Designing a nanobody against a bacterial DUF2630 domain-containing protein

Target sequence: MDLDEIITTIVAYEQEREAIYEDSKVTPEEHPRLAFLEAELPKLWDLRRRLEAAKAAGLSNIPVPPPDDPSKMIG

Starting nanobody, numbered sequentially along the chain: QVQLVESGGGLAQAGGSLRLSCAASGRTSSKHYYAWFRQPPGKEREFVAAGSVLTGSTYYADSVKGRFTISRDNAKNTVYLQMNSLKPEDTAVYYCAADGKLDPFRLEEYDYWGQGTQVTVSS

The predicted pose of the binder on its target:
């Protein structure tokens, strides 16, 4: 997992989110792309924070979270 | 150079199941998104499912939600599509895609594509 790739993705997603809000007054419920960005950004920030903490502690890696369970997504 | 090879396609009855596999060969980290798209007869290639290498999130087209499951085996560098409760409308050539950057739903985001595997669902 590459810290630089995570940071680059965060920057790109934050810029896109800002542009969407600047161009329209919508909520994530009304804007599928905005909903996607609002869901992914907290996960990326958590990964960034955990990777930076692991580097400071001398660890080499943090496991990638497993994919979502689709049975739970149905409810 | 990365090559993706799909397998597991074929003929299924409505209500049945198939499992597609997509093995990556060559040197890749699969930087962001991996996905399945499909092309029904006479139609454009359309999004089916995607997963994020970074976050573990998964995404599905509304038409397959609850029936299909995308997964990845990191050790084998292989992506799967488990297709349950198949319908005739699922008949298509299925393509795996890798190295999606920022928007997992758009086919233009993916750098690498398999050659496709036919899935045919009869009633």
């Amino acid at each position: 997992m590459d810290l630089d790739e995570i940071i680059t993705t965060i920057v790109a997603y934050e810029q896109e989110r800002e542009a969407i809000y600047e161009d329209s007054k919508v909520t994530p419920e009304e804007h599928p792309r905005l909903a996607f960005l609002e869901a992914e950004l907290p996960k990326l920030w958590d990964l960034r924070r955990r990777l930076e903490a692991a580097k400071a502690a001398g660890l080499s890696n943090i496991p990638v979270p497993p994919p979502d369970d689709p049975s739970k997504m149905i409810g | 150079q990365v090559q993706l090879v799909e397998s597991g396609g074929g003929l299924a009855q409505a209500g049945g199941s198939l499992r597609l596999s997509c093995a990556a060969s060559g040197r890749t980290s699969s930087k962001h998104y991996y996905a399945w798209f499909r092309q029904p007869p006479g139609k454009e290639r359309e999004f089916v499912a995607a997963g994020s290498v970074l976050t573990g999130s998964t995404y599905y087209a509304d038409s397959v939600k609850g029936r299909f499951t995308i997964s990845r085996d990191n050790a084998k560098n292989t992506v799967y599509l488990q297709m349950n409760s198949l319908k005739p409308e699922d008949t298509a050539v299925y393509y795996c895609a890798a190295d999606g950057k920022l928007d997992p739903f758009r086919l233009e985001e993916y750098d690498y594509w398999g050659q496709g595997t036919q899935v045919t669902v009869s009633s």

All structures and binding outcomes here are computer predictions, not measurements.

Step 1. Problem: What do Y59N, K101R and F105V do to the starting nanobody? Solution: Predicted affinity is far lower, and the starting sequence remains the working design. Binder Y59 and F105 both lie against target F36, and Y59 also hydrogen-bonds to target E40, while K101 only grazes target Y13. Losing two aromatic rings may be the cost, but the variant has no reliable pose to confirm it.

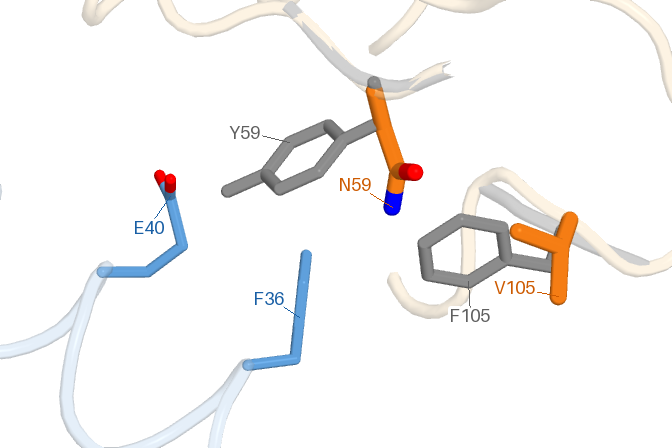
Y59N and F105V overlaid on the earlier pose near target F36 and E40, with old side chains gray, new ones orange and target residues blue. Each close-up shows one of several predicted models, with close polar atoms joined by dashes; some don't hold up in repeat predictions, and the text doesn't count them.

Step 2. Problem: How does the nanobody fare with K31D, Y34D, G56A and L102V? Solution: It ranks far lower, so none is kept. The pose shifts, and D31 puts a negative charge beside target E5, which likely repels it. The shorter V102 retains backbone hydrogen bonds to target Y13 and R33 but loses contact with A12. Binder positions 34 and 56 make no lasting contact before or after.

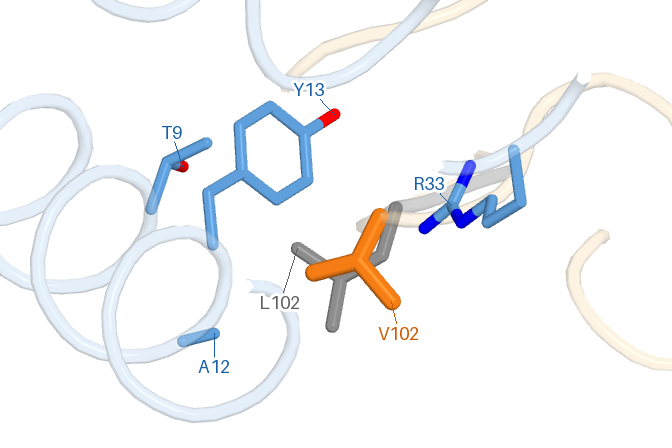
L102V near target T9, A12, Y13 and R33.

Step 3. Problem: What follows from T55M, G56Y, Y59H and P104E? Solution: Predicted affinity drops sharply, and the set is discarded. In the working design, T55 and Y59 hydrogen-bond to target E40, and P104 rests on target F36. A charged glutamate may suit that ring poorly, though the variant cannot be placed with confidence.

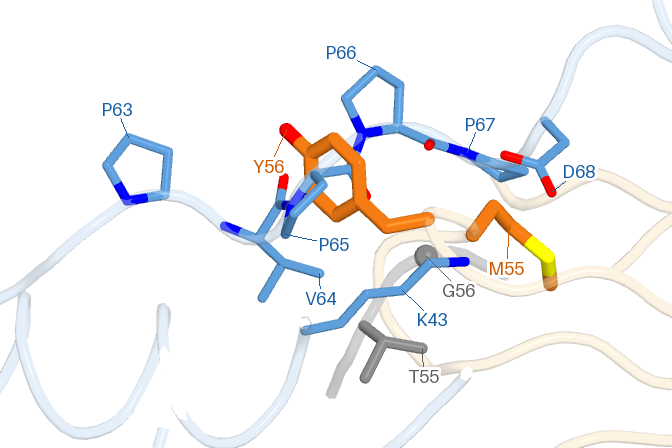
T55M and G56Y overlaid on the earlier pose near target K43 and P63 to D68.

Step 4. Problem: What does V53A do alone? Solution: The ranking is about level, and the working design stays. Neither valine nor alanine at this CDR2 position holds a contact with the target, which probably explains the tolerance.

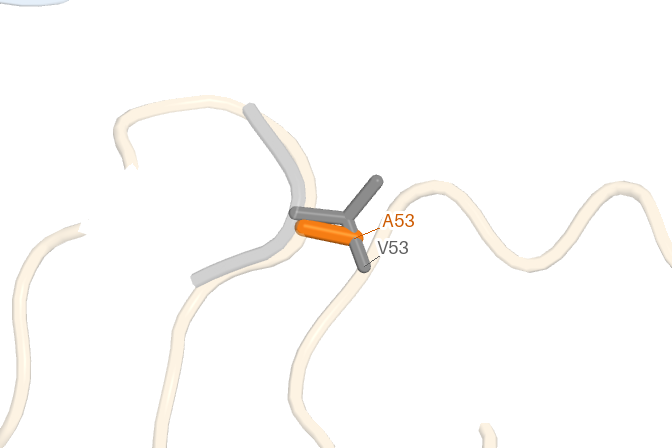
V53A, with no target residue close enough to draw.

Step 5. Problem: How do L54N, T55P and G56D affect the design? Solution: The variant ranks much lower and is dropped, with no dependable pose. Binder L54 normally sits against target I6 and L44, a hydrophobic patch that polar asparagine would be expected to suit badly. Proline also removes the T55 hydroxyl and may distort CDR2.

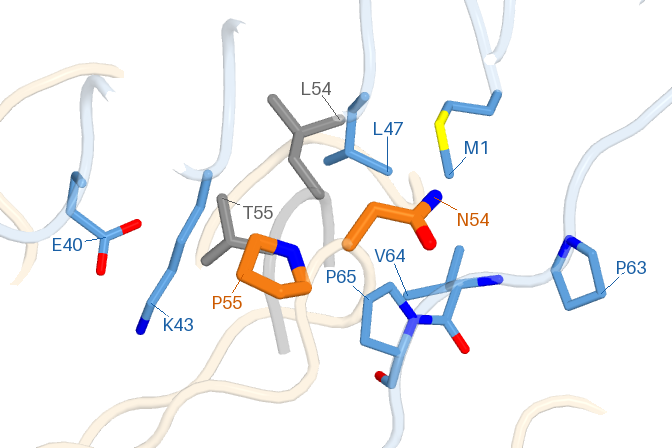
L54N and T55P overlaid on the earlier pose near target M1, E40, K43 and L47.

Step 6. Problem: What happens with G56V, S57T and Y59S? Solution: Predicted affinity is far lower, so these are left behind. Binder S57 hydrogen-bonds to target E40 and K43, and Y59 spans target F36 and E40. Serine is probably too short to replace tyrosine, and valine may restrict a turn that glycine allows. With the pose uncertain, these remain inferences.

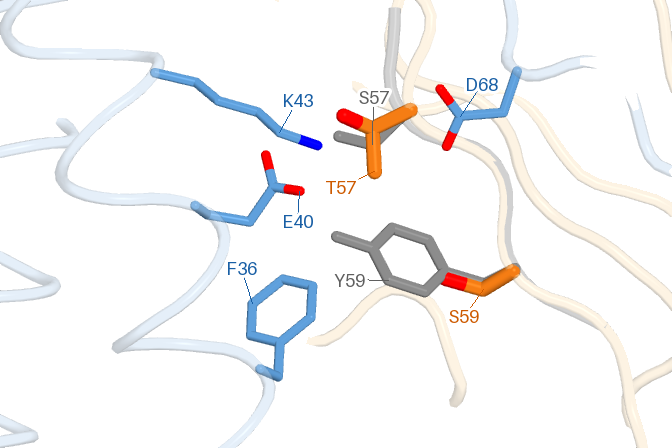
S57T and Y59S overlaid on the earlier pose near target F36, E40 and K43.

Step 7. Problem: Where do V53W, T55V, R106K and L107P leave the design? Solution: It ranks about the same, and the substitutions are not adopted. V55 still lies against target K43 and L44 but cannot hydrogen-bond to E40. As the pose shifts, binder Y33 gains that bond and packs against target F36 and E40, while binder L54 leaves target I6 and L44 and binder S57 loses its bond to target K43. Gains and losses seem to cancel. W53 only brushes target M1, and binder positions 106 and 107 have no stable contact.

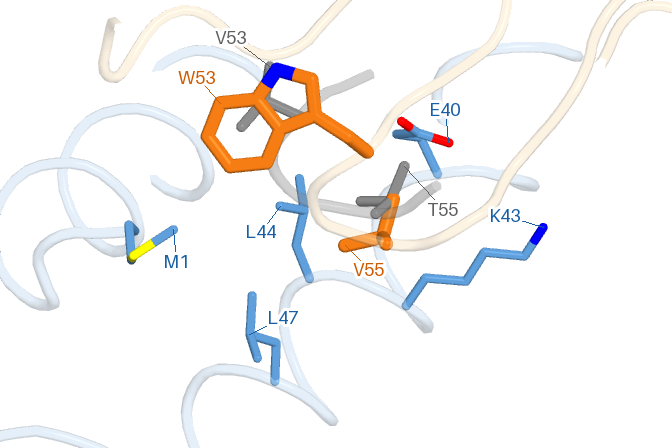
T55V and V53W near target M1, E40, K43, L44 and L47.

Step 8. Problem: What is the effect of Y33F, L54F, L102F and D111A? Solution: Predicted affinity is higher, and all four enter the working design. F54 adds target E5 to leucine's contacts with I6 and L44, and F102 adds target T9 to A12 and Y13 while keeping its backbone bonds. F33 trades a hydrogen bond to target Y13 for packing against F36, which binder F105 now leaves. Binder K31 gains a salt bridge to target E5, and binder H32 settles against target Y13. A111 makes no steady contact. Broader coverage of the helices by the rings plausibly helps, though no substitution is isolated.

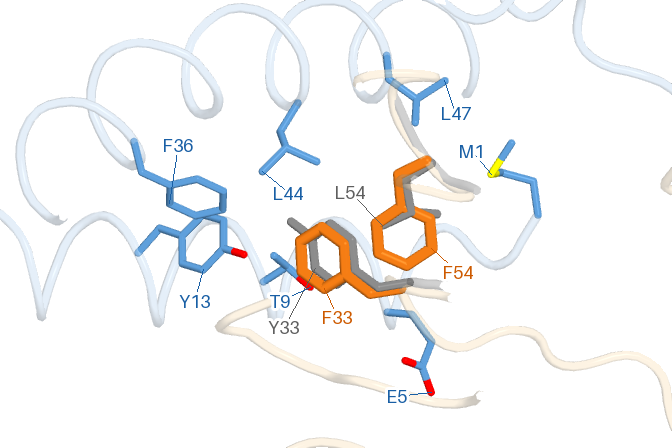
L54F and Y33F near target E5, Y13, F36 and L44.

Step 9. Problem: How does the working design respond to F33I, G56F and F102Y? Solution: It ranks far lower, and the changes are set aside. I33 loses the contact with target F36 and merely skims Y13, a possible cause. Y102 keeps phenylalanine's contacts. New packing of F56 against target P67, and of binder T55 against target E40, does not compensate.

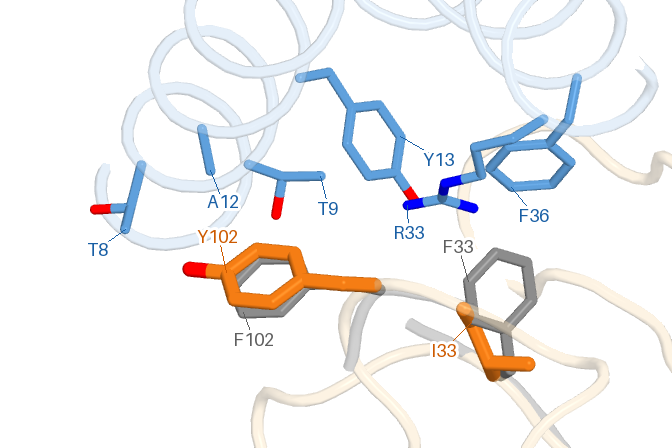
F102Y and F33I near target T9, A12, Y13, R33 and F36.

Step 10. Problem: What comes of H32N, V53A and L107P? Solution: This variant ranks higher and becomes the working design. N32 only brushes target T9 and Y13, whereas histidine packs against Y13. Binder position 53 still grazes target M1, and P107 has no lasting contact. Binder F105 returns to target F36, which may help, but the substituted residues' own contacts do not explain the gain.

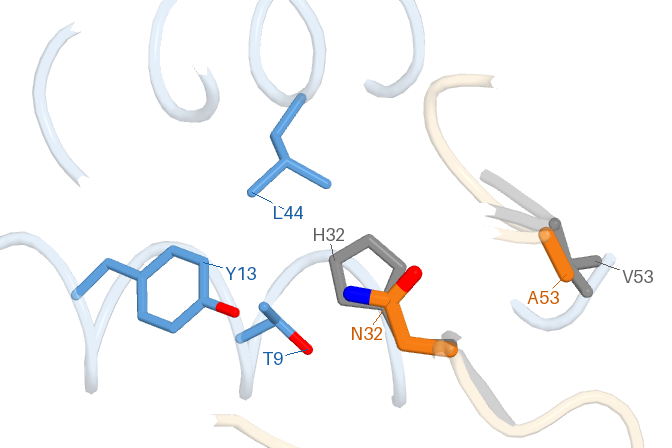
H32N and V53A near target T9, Y13 and L44.

Step 11. Problem: What do Y34D, F54G, T55E and S57R bring? Solution: Predicted affinity falls steeply, and none is retained. No trustworthy pose emerges. Glycine removes the ring that covers target M1, E5, I6 and L44. E55 would bring a like charge near target E40, and R57 would do the same near target K43, in each case replacing a hydrogen-bonding hydroxyl.

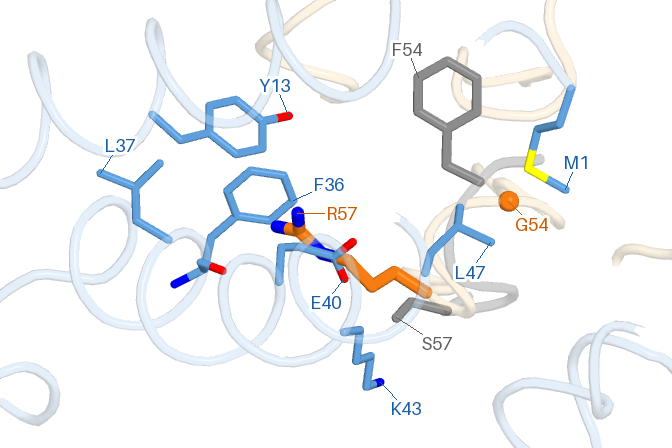
F54G and S57R overlaid on the earlier pose near target M1, E40, K43 and L47.

Step 12. Problem: How does a variant with K31P, F54Y, S57R and Y59K compare? Solution: It ranks far below the working design, which stands. Proline cannot form the K31 salt bridge to target E5, and Y54 brings a hydroxyl to a mostly hydrophobic patch. R57 and K59 might pair with target E40, but they displace two of its hydrogen-bond partners and the ring on target F36. The pose is too uncertain to separate these effects.

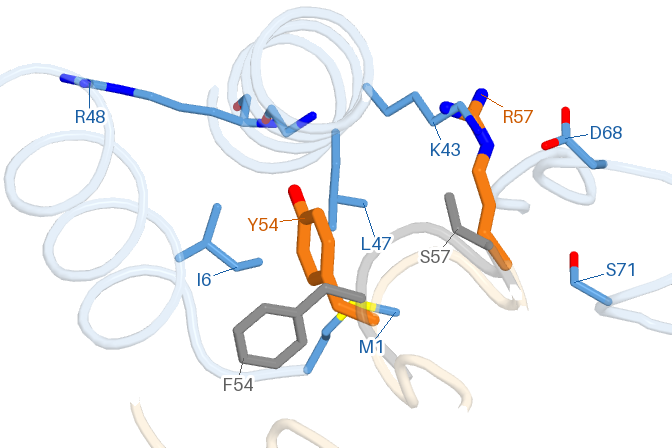
F54Y and S57R overlaid on the earlier pose near target M1, I6, K43 and L44.

Step 13. Problem: What results from K31S, F54L and T55L? Solution: Predicted affinity is much lower, so the working design is unchanged. In a shifted pose, S31 loses the salt bridge to target E5, L54 leaves target E5 and L44, and L55 lacks the hydrogen bond to target E40. Both leucines reach target L47, apparently too little to offset the losses.

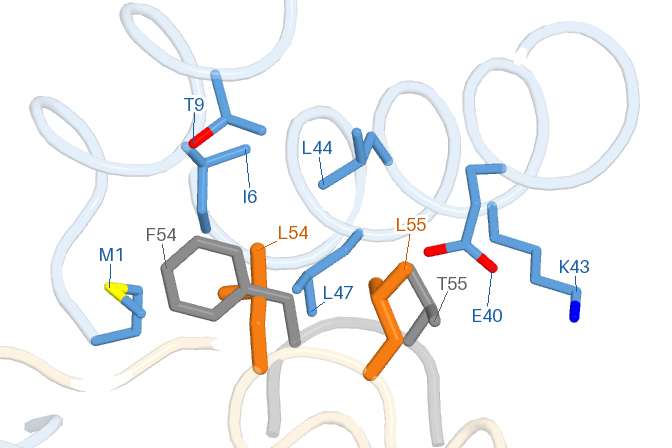
F54L and T55L near target I6, E40, L44 and L47.

Step 14. Problem: What about Y34T, F54V, T55W and F102W? Solution: The set ranks far lower and is not kept. Valine likely covers less of target I6 and L44 than F54 does. Tryptophans may crowd position 55 against target K43 and L44, and position 102 against target T9, A12 and Y13, but there is no credible pose to check.

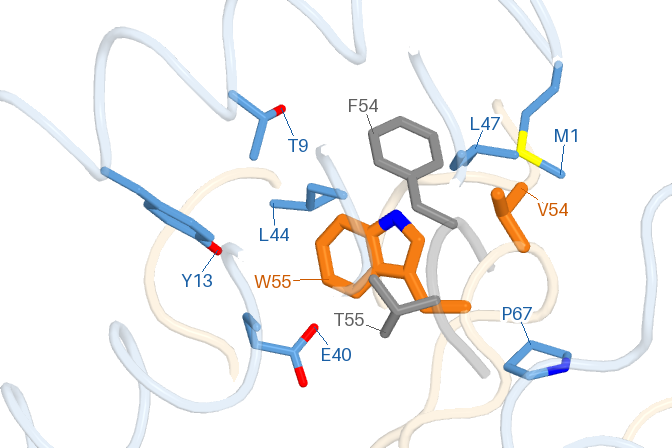
T55W and F54V overlaid on the earlier pose near target M1, E40, L44 and L47.

Step 15. Problem: How do Y34E, T55Y and D103E fare? Solution: Predicted affinity is again far lower, and they are dropped. The variant finds no convincing placement. E103 preserves the charge that pairs with target R33, but its extra length could upset the salt bridge, and Y55 may be too bulky beside target K43 and L44. Binder Y34 has no steady target contact, so any role it plays may be structural.

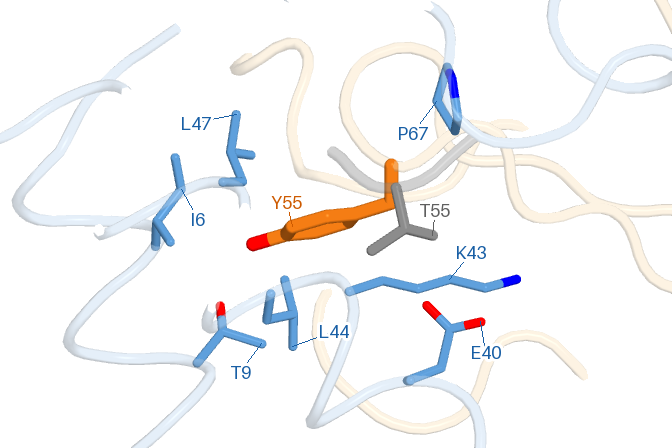
T55Y overlaid on the earlier pose near target E40, K43, L44 and L47.

Step 16. Problem: What do N32G, Y34A, A53W and T55E change? Solution: The variant ranks much lower, has no reliable pose and is discarded. Of the four original residues, only T55 makes firm target contacts. Replacing its hydrogen bond to target E40 with a like charge is one plausible cause, and losing binder Y34 is another.

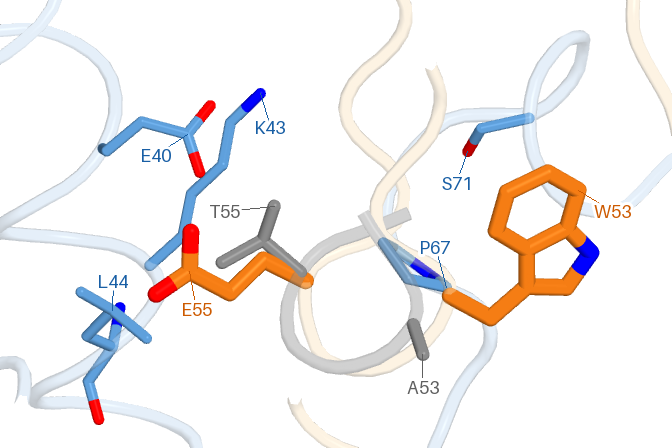
T55E and A53W overlaid on the earlier pose near target E40, K43 and L44.

Step 17. Problem: What does K101R do alone? Solution: Predicted affinity is higher, and R101 joins the working design. Lysine only grazes target Y13, whereas arginine forms a salt bridge with target E5, probably helped by its longer reach. The pose shifts, and binder F54 gains target L47. The same substitution appears in step 1, where its companions or the different background may mask a benefit.

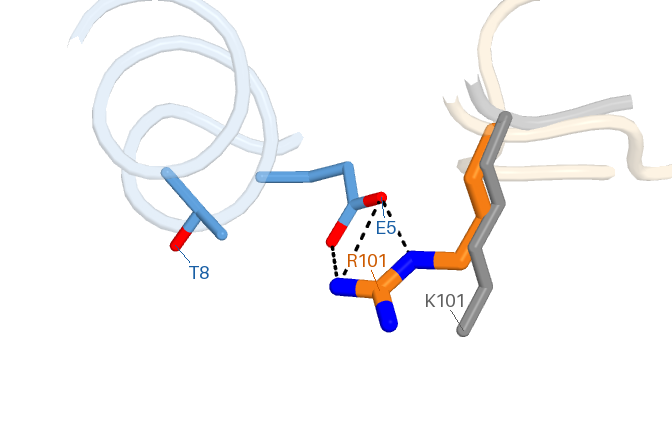
K101R near target E5 and T8.

The best design carries H32N, Y33F, V53A, L54F, K101R, L102F, L107P and D111A. It ranks far above the start and has a confidently predicted interface.

Final sequence: QVQLVESGGGLAQAGGSLRLSCAASGRTSSKNFYAWFRQPPGKEREFVAAGSAFTGSTYYADSVKGRFTISRDNAKNTVYLQMNSLKPEDTAVYYCAADGRFDPFRPEEYAYWGQGTQVTVSS

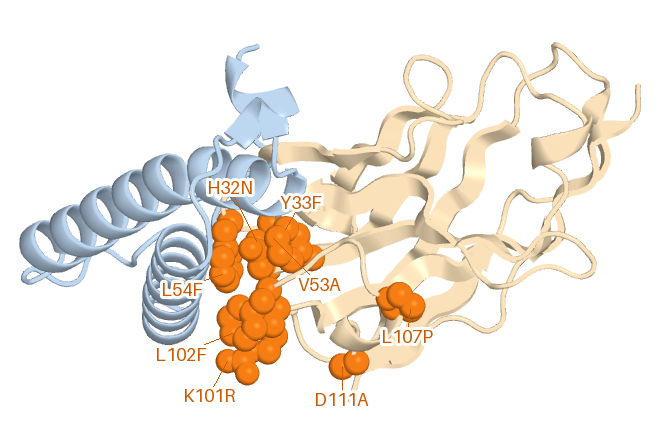
The whole final complex, with the target pale blue, the binder pale orange and side chains that differ from the start as orange spheres.

The predictions favor aromatic side chains on three patches of the target's helices. Binder F54 covers target M1, E5, I6, L44 and L47. Binder F102 covers target T8, T9, A12 and Y13, with backbone hydrogen bonds to Y13 and R33. Binder F33, Y59 and F105, together with P104, gather around target F36.

They also favor matched polar partners: binder R101 for target E5, binder D103 for target R33, and the hydroxyls of binder T55, S57 and Y59 for target E40, with S57 also reaching K43. Valine at 55 is tolerated in a variant where binder Y33 takes over the bond to target E40, and position 53 accepts more than one side chain.

The predictions argue against acidic residues near target E5 or E40, small or polar residues at binder position 54, and bulky ones at 55. Every variant that replaces binder Y34, G56, S57 or Y59 ranks far lower. These warnings all come from combined substitutions, so none proves a single residue responsible.